Designing a minibinder against TsaE

An isoleucine, oily and branched, sits on a surface helix of TsaE from Alphaproteobacteria, a protein involved in making the tRNA modification threonylcarbamoyladenosine. Around it lie aromatic rings, a proline and both acidic and basic side chains. This is the site that a helical minibinder of 94 residues is built to cover. All structures and binding outcomes here are computed, and none is measured.

Target sequence: MFELPDLNAVQRFAQALAPLIQPGDVIELKGTIGVGKTTFARALIRTLGGKEEVLSPTFTLVQTYHLDRLTVWHFDLFRLKHPIDIYELGIEEAMSDGLSLIEWPEKMAPYASRHRVEITFSFYIGEIRKASLKAHGHWRARLSKLSWPSDG

Starting binder: SELKELKKELDKIAEKFLKVVEEIAKNVKDKKMKKEIEKIIEQLKKSKDVDEKFNLMMRLAYLIKKALGLEPYEELMEIAKEYAPILEEVWELE

Modelled complex:
């Protein structure tokens, strides 16, 4: 579990995850409205080299960022009508060699990726957030390389 | 073993999906879409990989929705919902 008391902590969390990312990866962002999913997505995209303003994809369902290392596909599935409509948004292309950042991944159930990390954001004390990670497939070993500075 | 039993159950559900999608596909009028659907059905029949079967099932549900609309798609998705949680258990054990 990772305590995220402020924006700087969110940025450090993104910086810790960025080196672990490879083409084809899926990161699922879970949690209630306003908990910090988009804030984290923005921080991660900027850490990966994004220089443009990161817009919320709540209405467009998907936004893409063509970065030097890979293309980031930021999905916000809150308004997804039917789970299978993810194919219209380019999920297969995203998973072939991009990074998929997926807000509200439960909206595409039963579709799931074997190799993914789930990040669940929640409120802790006051406006302090916390994040928990659940690794699937090759992310289990990969997360052991995560360096989080809570101890130094 | 537990893994072997889970995969056996997944194969059973995939067979159920195949029977249903083959019947639904008879109603597809668009020749190009019908060819694509039948190609993926044949891939599903031949597949021995539970992950590949799932991906083919989801792609078939998508194509059926495009070709025939919501009702046949929803029927297929109900079967996929049986498959998905068992596949997650397989992933946890592997």
């Amino acid at each position: 579990m990772f305590e995220l008391p402020d924006l700087n902590a969110v940025q450090r969390f993104a910086q810790a995850l960025a080196p672990l990312i490879q083409p084809g990866d899926v990161i699922e962002l879970k949690g209630t409205i306003g908990v910090g999913k988009t804030t984290f997505a923005r921080a991660l995209i900027r850490t990966l080299g994004g220089k443009e303003e990161v817009l919320s994809p709540t209405f467009t369902l998907v936004q893409t960022y063509h970065l030097d290392r890979l293309t980031v596909w930021h999905f916000d599935l809150f308004r997804l009508k039917h789970p299978i409509d993810i194919y219209e948004l380019g999920i297969e292309e995203a998973m072939s060699d991009g990074l998929s950042l997926i807000e509200w991944p439960e909206k595409m159930a039963p579709y799931a990726s074997r190799h993914r990390v789930e990040i669940t954001f929640s409120f802790y004390i006051g406006e302090i957030r916390k994040a928990s990670l659940k690794a699937h497939g090759h992310w289990r070993a990969r997360l052991s390389k995560l360096s989080w500075p809570s101890d130094g | 073993s537990e893994l072997k039993e889970l995969k056996k159950e997944l194969d059973k559900i995939a067979e159920k999906f195949l029977k249903v999608v083959e019947e639904i596909a008879k109603n597809v009028k668009d020749k190009k879409m019908k060819k694509e659907i039948e190609k993926i059905i044949e891939q599903l029949k031949k597949s021995k990989d539970v992950d590949e079967k799932f991906n083919l099932m989801m792609r078939l549900a998508y194509l059926i929705k495009k070709a025939l609309g919501l009702e046949p798609y929803e029927e297929l998705m109900e079967i996929a919902k049986e498959y998905a949680p068992i596949l997650e258990e397989v992933w946890e054990l592997e």

The binder meets the target mainly through its third and fourth helices. Every swap is in the binder, and each variant is made from the best design so far and compared with it.

Is the variant with Met58 to Asp and Arg59 to Met predicted to be an improvement? Result: No, a large step backward, with no reliable bound structure. Met58, in the third helix, originally nestles against target Ile84, Pro110 and Tyr111, while Arg59 forms a salt bridge with target Glu92. Putting a charge in an oily patch and removing a charge partner could each be costly.

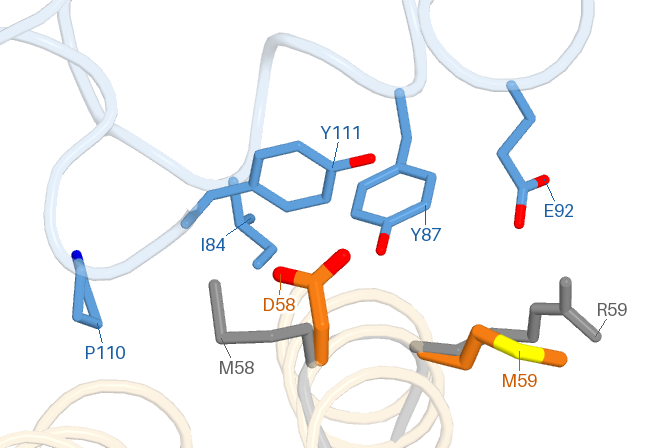
Met58 to Asp and Arg59 to Met, overlaid on the earlier pose near target Ile84, Glu92, Pro110 and Tyr111, with old side chains gray, new ones orange and target residues blue. Here and below, any dashes link polar atoms that lie close in one sampled model; the description keeps to bonds found in a majority of the models.

Keep, cut or indifferent: Asn55 to Tyr with Glu94 to Arg? Result: Cut; predicted binding worsens sharply, and the model cannot place the binder with confidence. Asn55 only grazes target Tyr87, but Glu94, the binder's terminal residue, pairs with target Arg114. An arginine there would face a like charge, though the bulky tyrosine may also contribute.

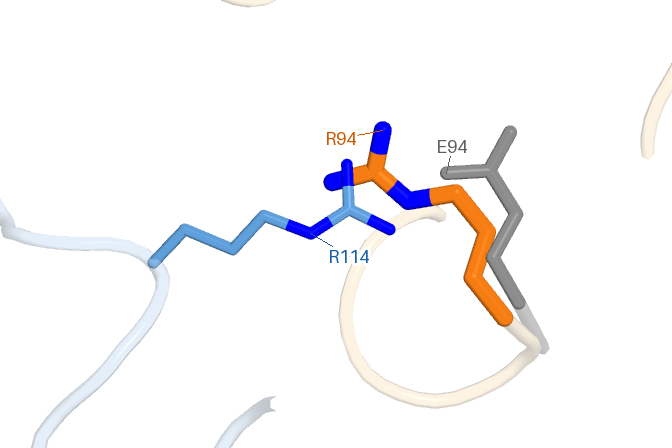
Glu94 to Arg, overlaid on the earlier pose beside target Arg114.

Are Lys65 to Phe and Glu92 to Met likely to make the binder stickier? Result: No, it is predicted to be less sticky. Lys65 lies along target His82 and Ile84 and pairs with target Asp85; phenylalanine keeps only Ile84. Met92 gives up the salt bridge to target Arg140. Elsewhere, binder Met58 loses target Ile84, and a new bridge from binder Lys66 to target Glu88 apparently does not make up the difference.

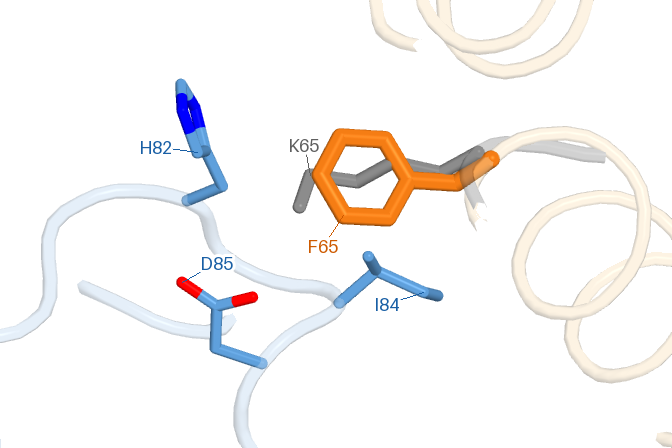
Lys65 to Phe with target His82, Ile84 and Asp85.

True or false: Lys66 to Met with Leu70 to Asn strengthens predicted binding. Result: False; it gets much weaker, and no dependable pose emerges. Lys66 sits just within reach of target Glu88, and Leu70, in the fourth helix, rests against target His82. Losing a complementary charge or the nonpolar cover for that ring may be responsible.

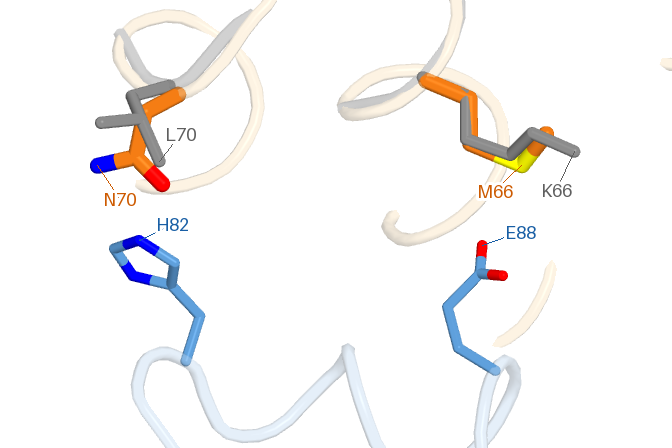
Leu70 to Asn and Lys66 to Met, overlaid on the earlier pose near target His82 and Glu88.

Does the model rate Asn55 to Ile with Glu88 to Gln as an improvement? Result: No, roughly equal. Ile55 brushes target Tyr87 much as asparagine does. Neutral Gln88 trades a salt bridge with target Arg116 for faint contact with that residue and target Ala112, so the bridge seems dispensable in this pairing.

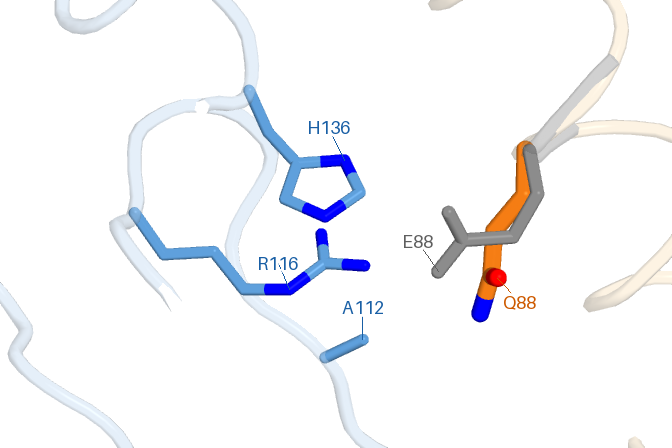
Glu88 to Gln with target Ala112, Arg116 and His136.

What is the call on Ala84 to Val with Glu88 to Gln? Result: Cut; computed binding worsens. Gln88 again loses the bridge to target Arg116, while Val84 meets target Pro110 as alanine does. Since the previous variant tolerates Gln88, the branched valine may fit less well against the proline, although the contacts do not show why.

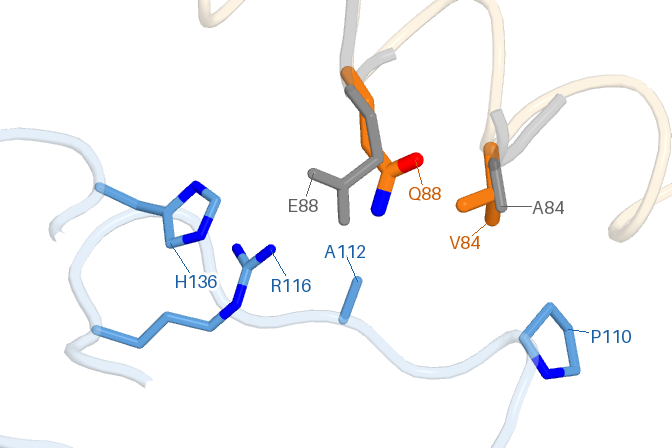
Glu88 to Gln and Ala84 to Val with target Pro110, Ala112, Arg116 and His136.

Should Phe54 to Trp with Lys81 to Leu make the binder stickier? Result: No, it is expected to be far less sticky, and its position on the target becomes uncertain. Beforehand, Phe54 leans on target Tyr111 and Lys81 on target Pro110. A larger ring or a branched chain may be hard to accommodate along this target loop.

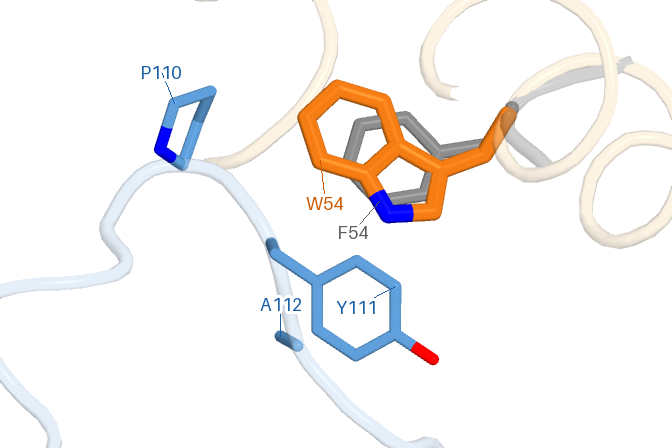
Phe54 to Trp, overlaid on the earlier pose near target Pro110, Tyr111 and Ala112.

True or false: Tyr73 to Arg with Met77 to Trp tightens modelled binding. Result: False; it gets weaker. Tyr73 covers target His82 and Ile84, whereas arginine finds no lasting partner. Trp77 keeps methionine's contacts with target Ile84 and Pro110 and adds Pro83 and Ala109, but binder Met58 loses target Ile84 and binder Lys65 stops resting on target His82. The big ring may gain its contacts at its neighbours' expense.

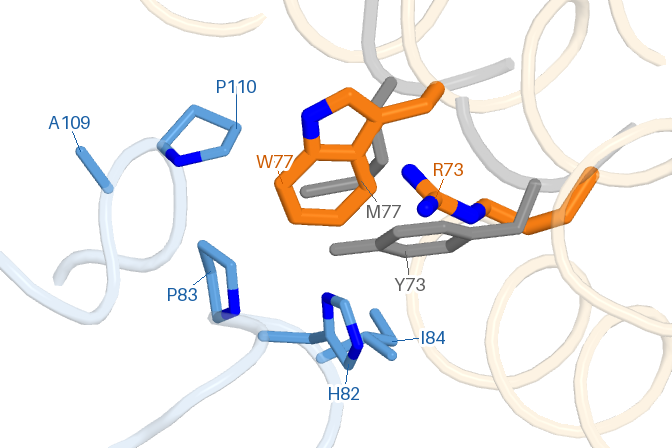
Met77 to Trp and Tyr73 to Arg with target His82, Pro83, Ile84, Ala109 and Pro110.

Is Phe54 to Leu with Glu92 to Gly predicted to beat the best design so far? Result: No, it is a long step backward. The pose shifts, and Leu54 leaves target Tyr111, merely skimming target Pro110 and Ala112. Gly92 cannot pair with target Arg140, and glycine's flexibility may also loosen the end of the fourth helix.

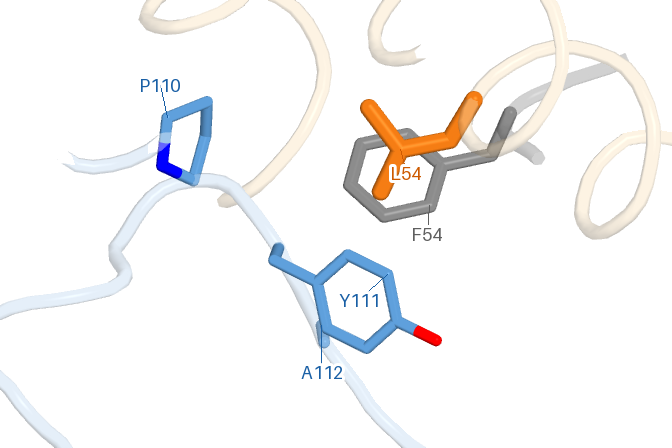
Phe54 to Leu with target Pro110, Tyr111 and Ala112.

Keep, cut or indifferent: Tyr62 to Met with Trp91 to Leu? Result: Cut; predicted binding falls steeply, leaving no trustworthy complex. Tyr62 fits against target Ile84, Tyr87 and Glu88 and hydrogen-bonds to that glutamate. Trp91 spreads across target Ala112, Ser113 and Arg114. Neither replacement offers a broad, flat face, and methionine lacks the hydroxyl.

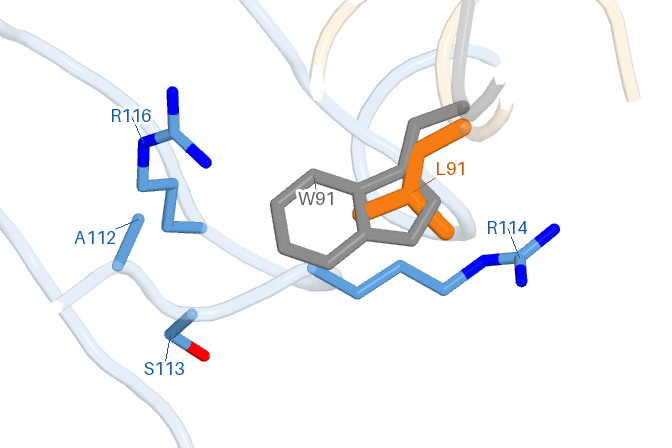
Trp91 to Leu, overlaid on the earlier pose near target Ala112, Ser113, Arg114 and Arg116.

Are Asn55 to Met and Trp91 to Phe likely to give a stickier binder? Result: No, a much less sticky one by prediction, without a convincing pose. Position 55 has little contact to lose and tolerates isoleucine in another variant, so suspicion falls on position 91. A smaller ring may cover too little of the target loop from Ala112 to Arg114.

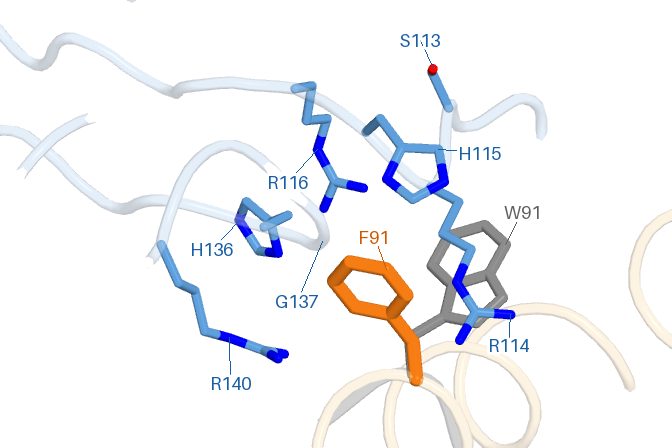
Trp91 to Phe, overlaid on the earlier pose near target Ser113, Arg114, Arg116 and Arg140.

True or false: Glu88 to Lys with Glu94 to Gln improves computed binding. Result: False; it weakens greatly, and the model settles on no firm arrangement. These glutamates pair with target Arg116 and Arg114, respectively. Reversing one charge and erasing the other probably leaves the binder's tail poorly matched to this positive patch.

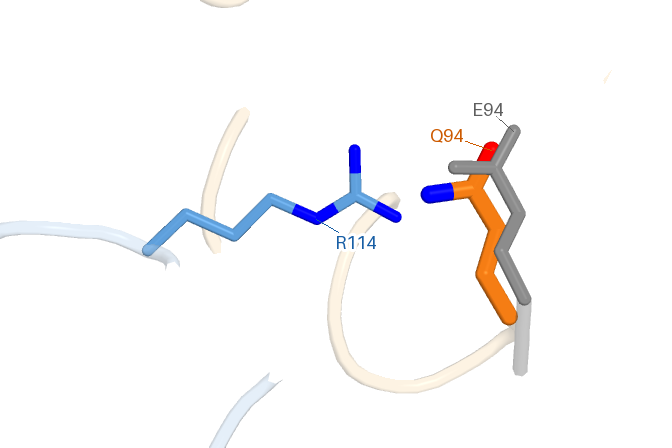
Glu94 to Gln with target Arg114.

Is the variant with Tyr62 to Asn and Glu92 to Met a predicted improvement? Result: No, a major setback, with the binding pose in doubt. Asparagine is probably too short to fill tyrosine's place among target Ile84, Tyr87 and Glu88, and methionine cannot form the bridge to target Arg140. Met92 also appears in an earlier variant that holds its pose, which points toward the missing tyrosine.

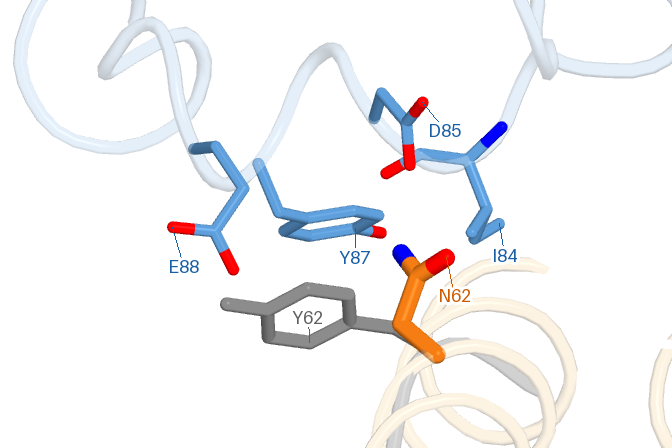
Tyr62 to Asn, overlaid on the earlier pose near target Ile84, Asp85, Tyr87 and Glu88.

What is the call on Leu87 to Ile with Glu89 to Lys? Result: Keep; predicted binding improves, and this becomes the best design so far. Neither fourth-helix position holds a steady target contact, before or after. Binder Glu94 gains a backbone hydrogen bond to target Arg140, while binder Phe54 loses target Tyr111 and binder Glu92 loses its bridge to Arg140. The effect seems indirect, and the contacts do not clearly explain it.

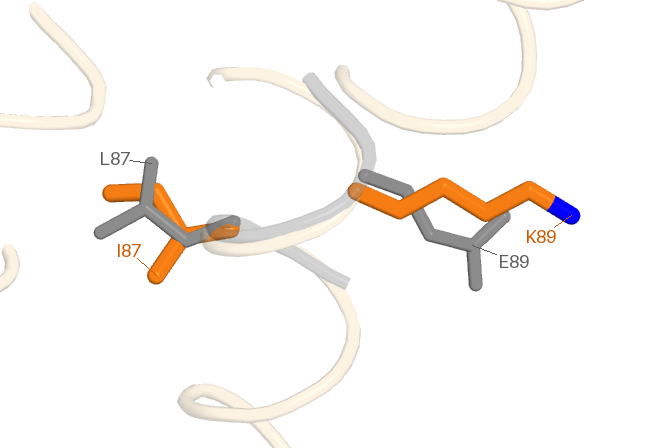
Leu87 to Ile and Glu89 to Lys, with no target residue near enough to draw.

Should Asn55 to Gln with Met58 to Phe make the binder stickier? Result: No, predicted binding is about unchanged, so the swaps are not kept. Gln55 reaches a hydrogen bond with target Tyr111, and Phe58 occupies methionine's patch of target Ile84, Pro110 and Tyr111, also touching Tyr87. Binder Glu94 loses its backbone bond to target Arg140, perhaps offsetting any gain.

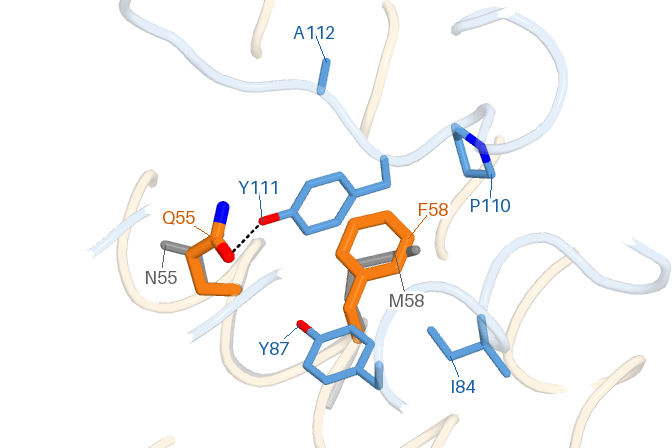
Met58 to Phe and Asn55 to Gln with target Ile84, Tyr87, Pro110, Tyr111 and Ala112.

True or false: Asp51 to Glu with Ala61 to Val strengthens modelled binding. Result: False; it is essentially unchanged, and neither swap stays. The longer Glu51 preserves the salt bridge to target Arg114 and lies against that side chain, while Val61 firms up a faint contact with target Ile84. Binder Glu94 again loses its backbone bond to target Arg140, and the extra packing brings no net benefit.

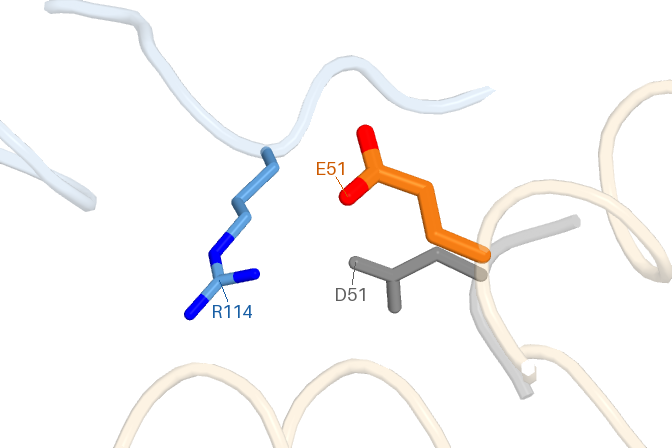
Asp51 to Glu with target Arg114.

Is Glu23 to Lys with Asn55 to Gln predicted to improve on the best design so far? Result: Yes, an improvement, and both swaps carry forward alongside Ile87 and Lys89. Position 23, in the first helix, stays clear of the target, and Gln55 only brushes target Tyr87, as asparagine does. The contacts offer no explanation, and neither swap can be credited alone.

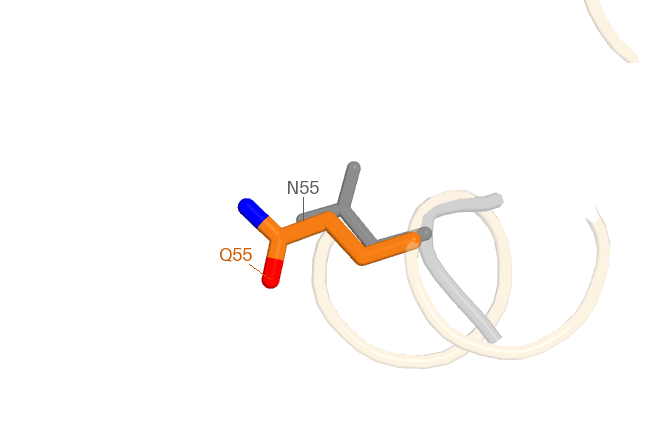
Asn55 to Gln, with no target residue near enough to draw.

Keep, cut or indifferent: Met58 to Ile with Lys81 to Pro? Result: Cut; predicted binding drops sharply, and no credible pose remains. Met58 here contacts target Ile84, Tyr87, Pro110 and Tyr111, a spread that the shorter, branched isoleucine may not span. Proline could also kink the fourth helix just where Lys81 meets target Pro110.

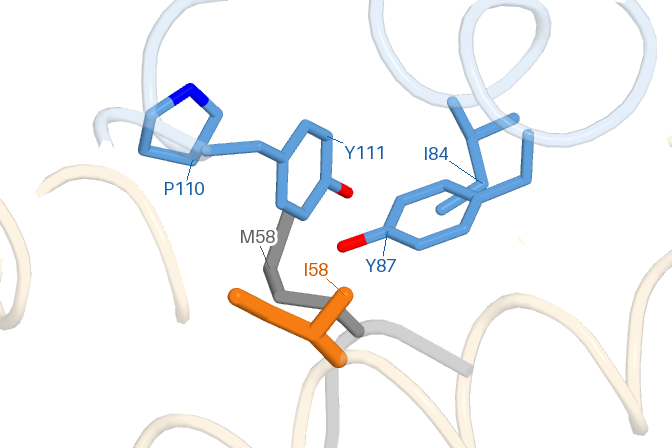
Met58 to Ile, overlaid on the earlier pose near target Ile84, Tyr87, Pro110 and Tyr111.

The best design overall carries Glu23 to Lys, Asn55 to Gln, Leu87 to Ile and Glu89 to Lys. It is predicted to bind far better than the starting binder, with a confidently modelled interface.

Final binder: SELKELKKELDKIAEKFLKVVEKIAKNVKDKKMKKEIEKIIEQLKKSKDVDEKFQLMMRLAYLIKKALGLEPYEELMEIAKEYAPIIEKVWELE

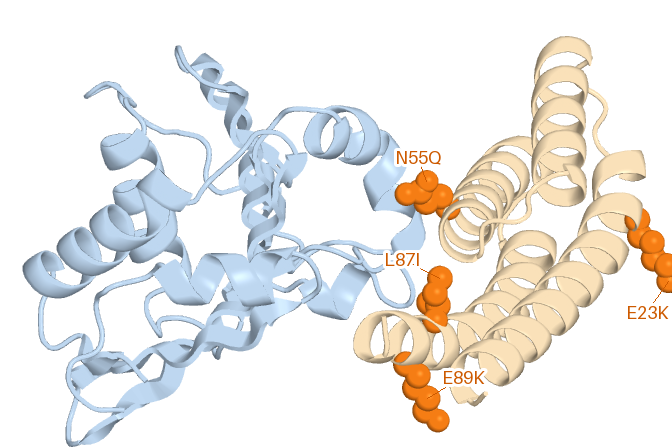
The whole final complex, with the target pale blue, the binder pale orange and side chains that differ from the start as orange spheres.

What does this target want from a binder? The predictions favor a nonpolar centre over target Ile84 and Pro110, built from binder Met58, Tyr73, Met77, the long chain of Lys81 and a small Ala84, with Leu70 covering target His82. Phenylalanine also appears acceptable at position 58. They favor large aromatics at binder positions 62 and 91: tyrosine to pack and hydrogen-bond with target Glu88, and tryptophan to cover the target loop from Ala112 to Arg114.

Around that centre, the predictions favor matched charges: binder Arg59 and Lys65 opposite target Glu92 and Asp85, and binder acids at 51 and 94 opposite target Arg114. Binder Glu88 pairs with target Arg116, though glutamine can be tolerated there, and the final design does without the bridge from binder Glu92.

Because the swaps come in pairs, individual lessons remain inferences. The patterns to avoid are charge in the oily centre, positive residues facing the target's arginines, smaller replacements for the key aromatics or a different size of side chain at binder position 54, and proline or glycine in the contacting helices. The predicted gains come from leaving the central residues in place and changing positions at the edge of the interface or away from it.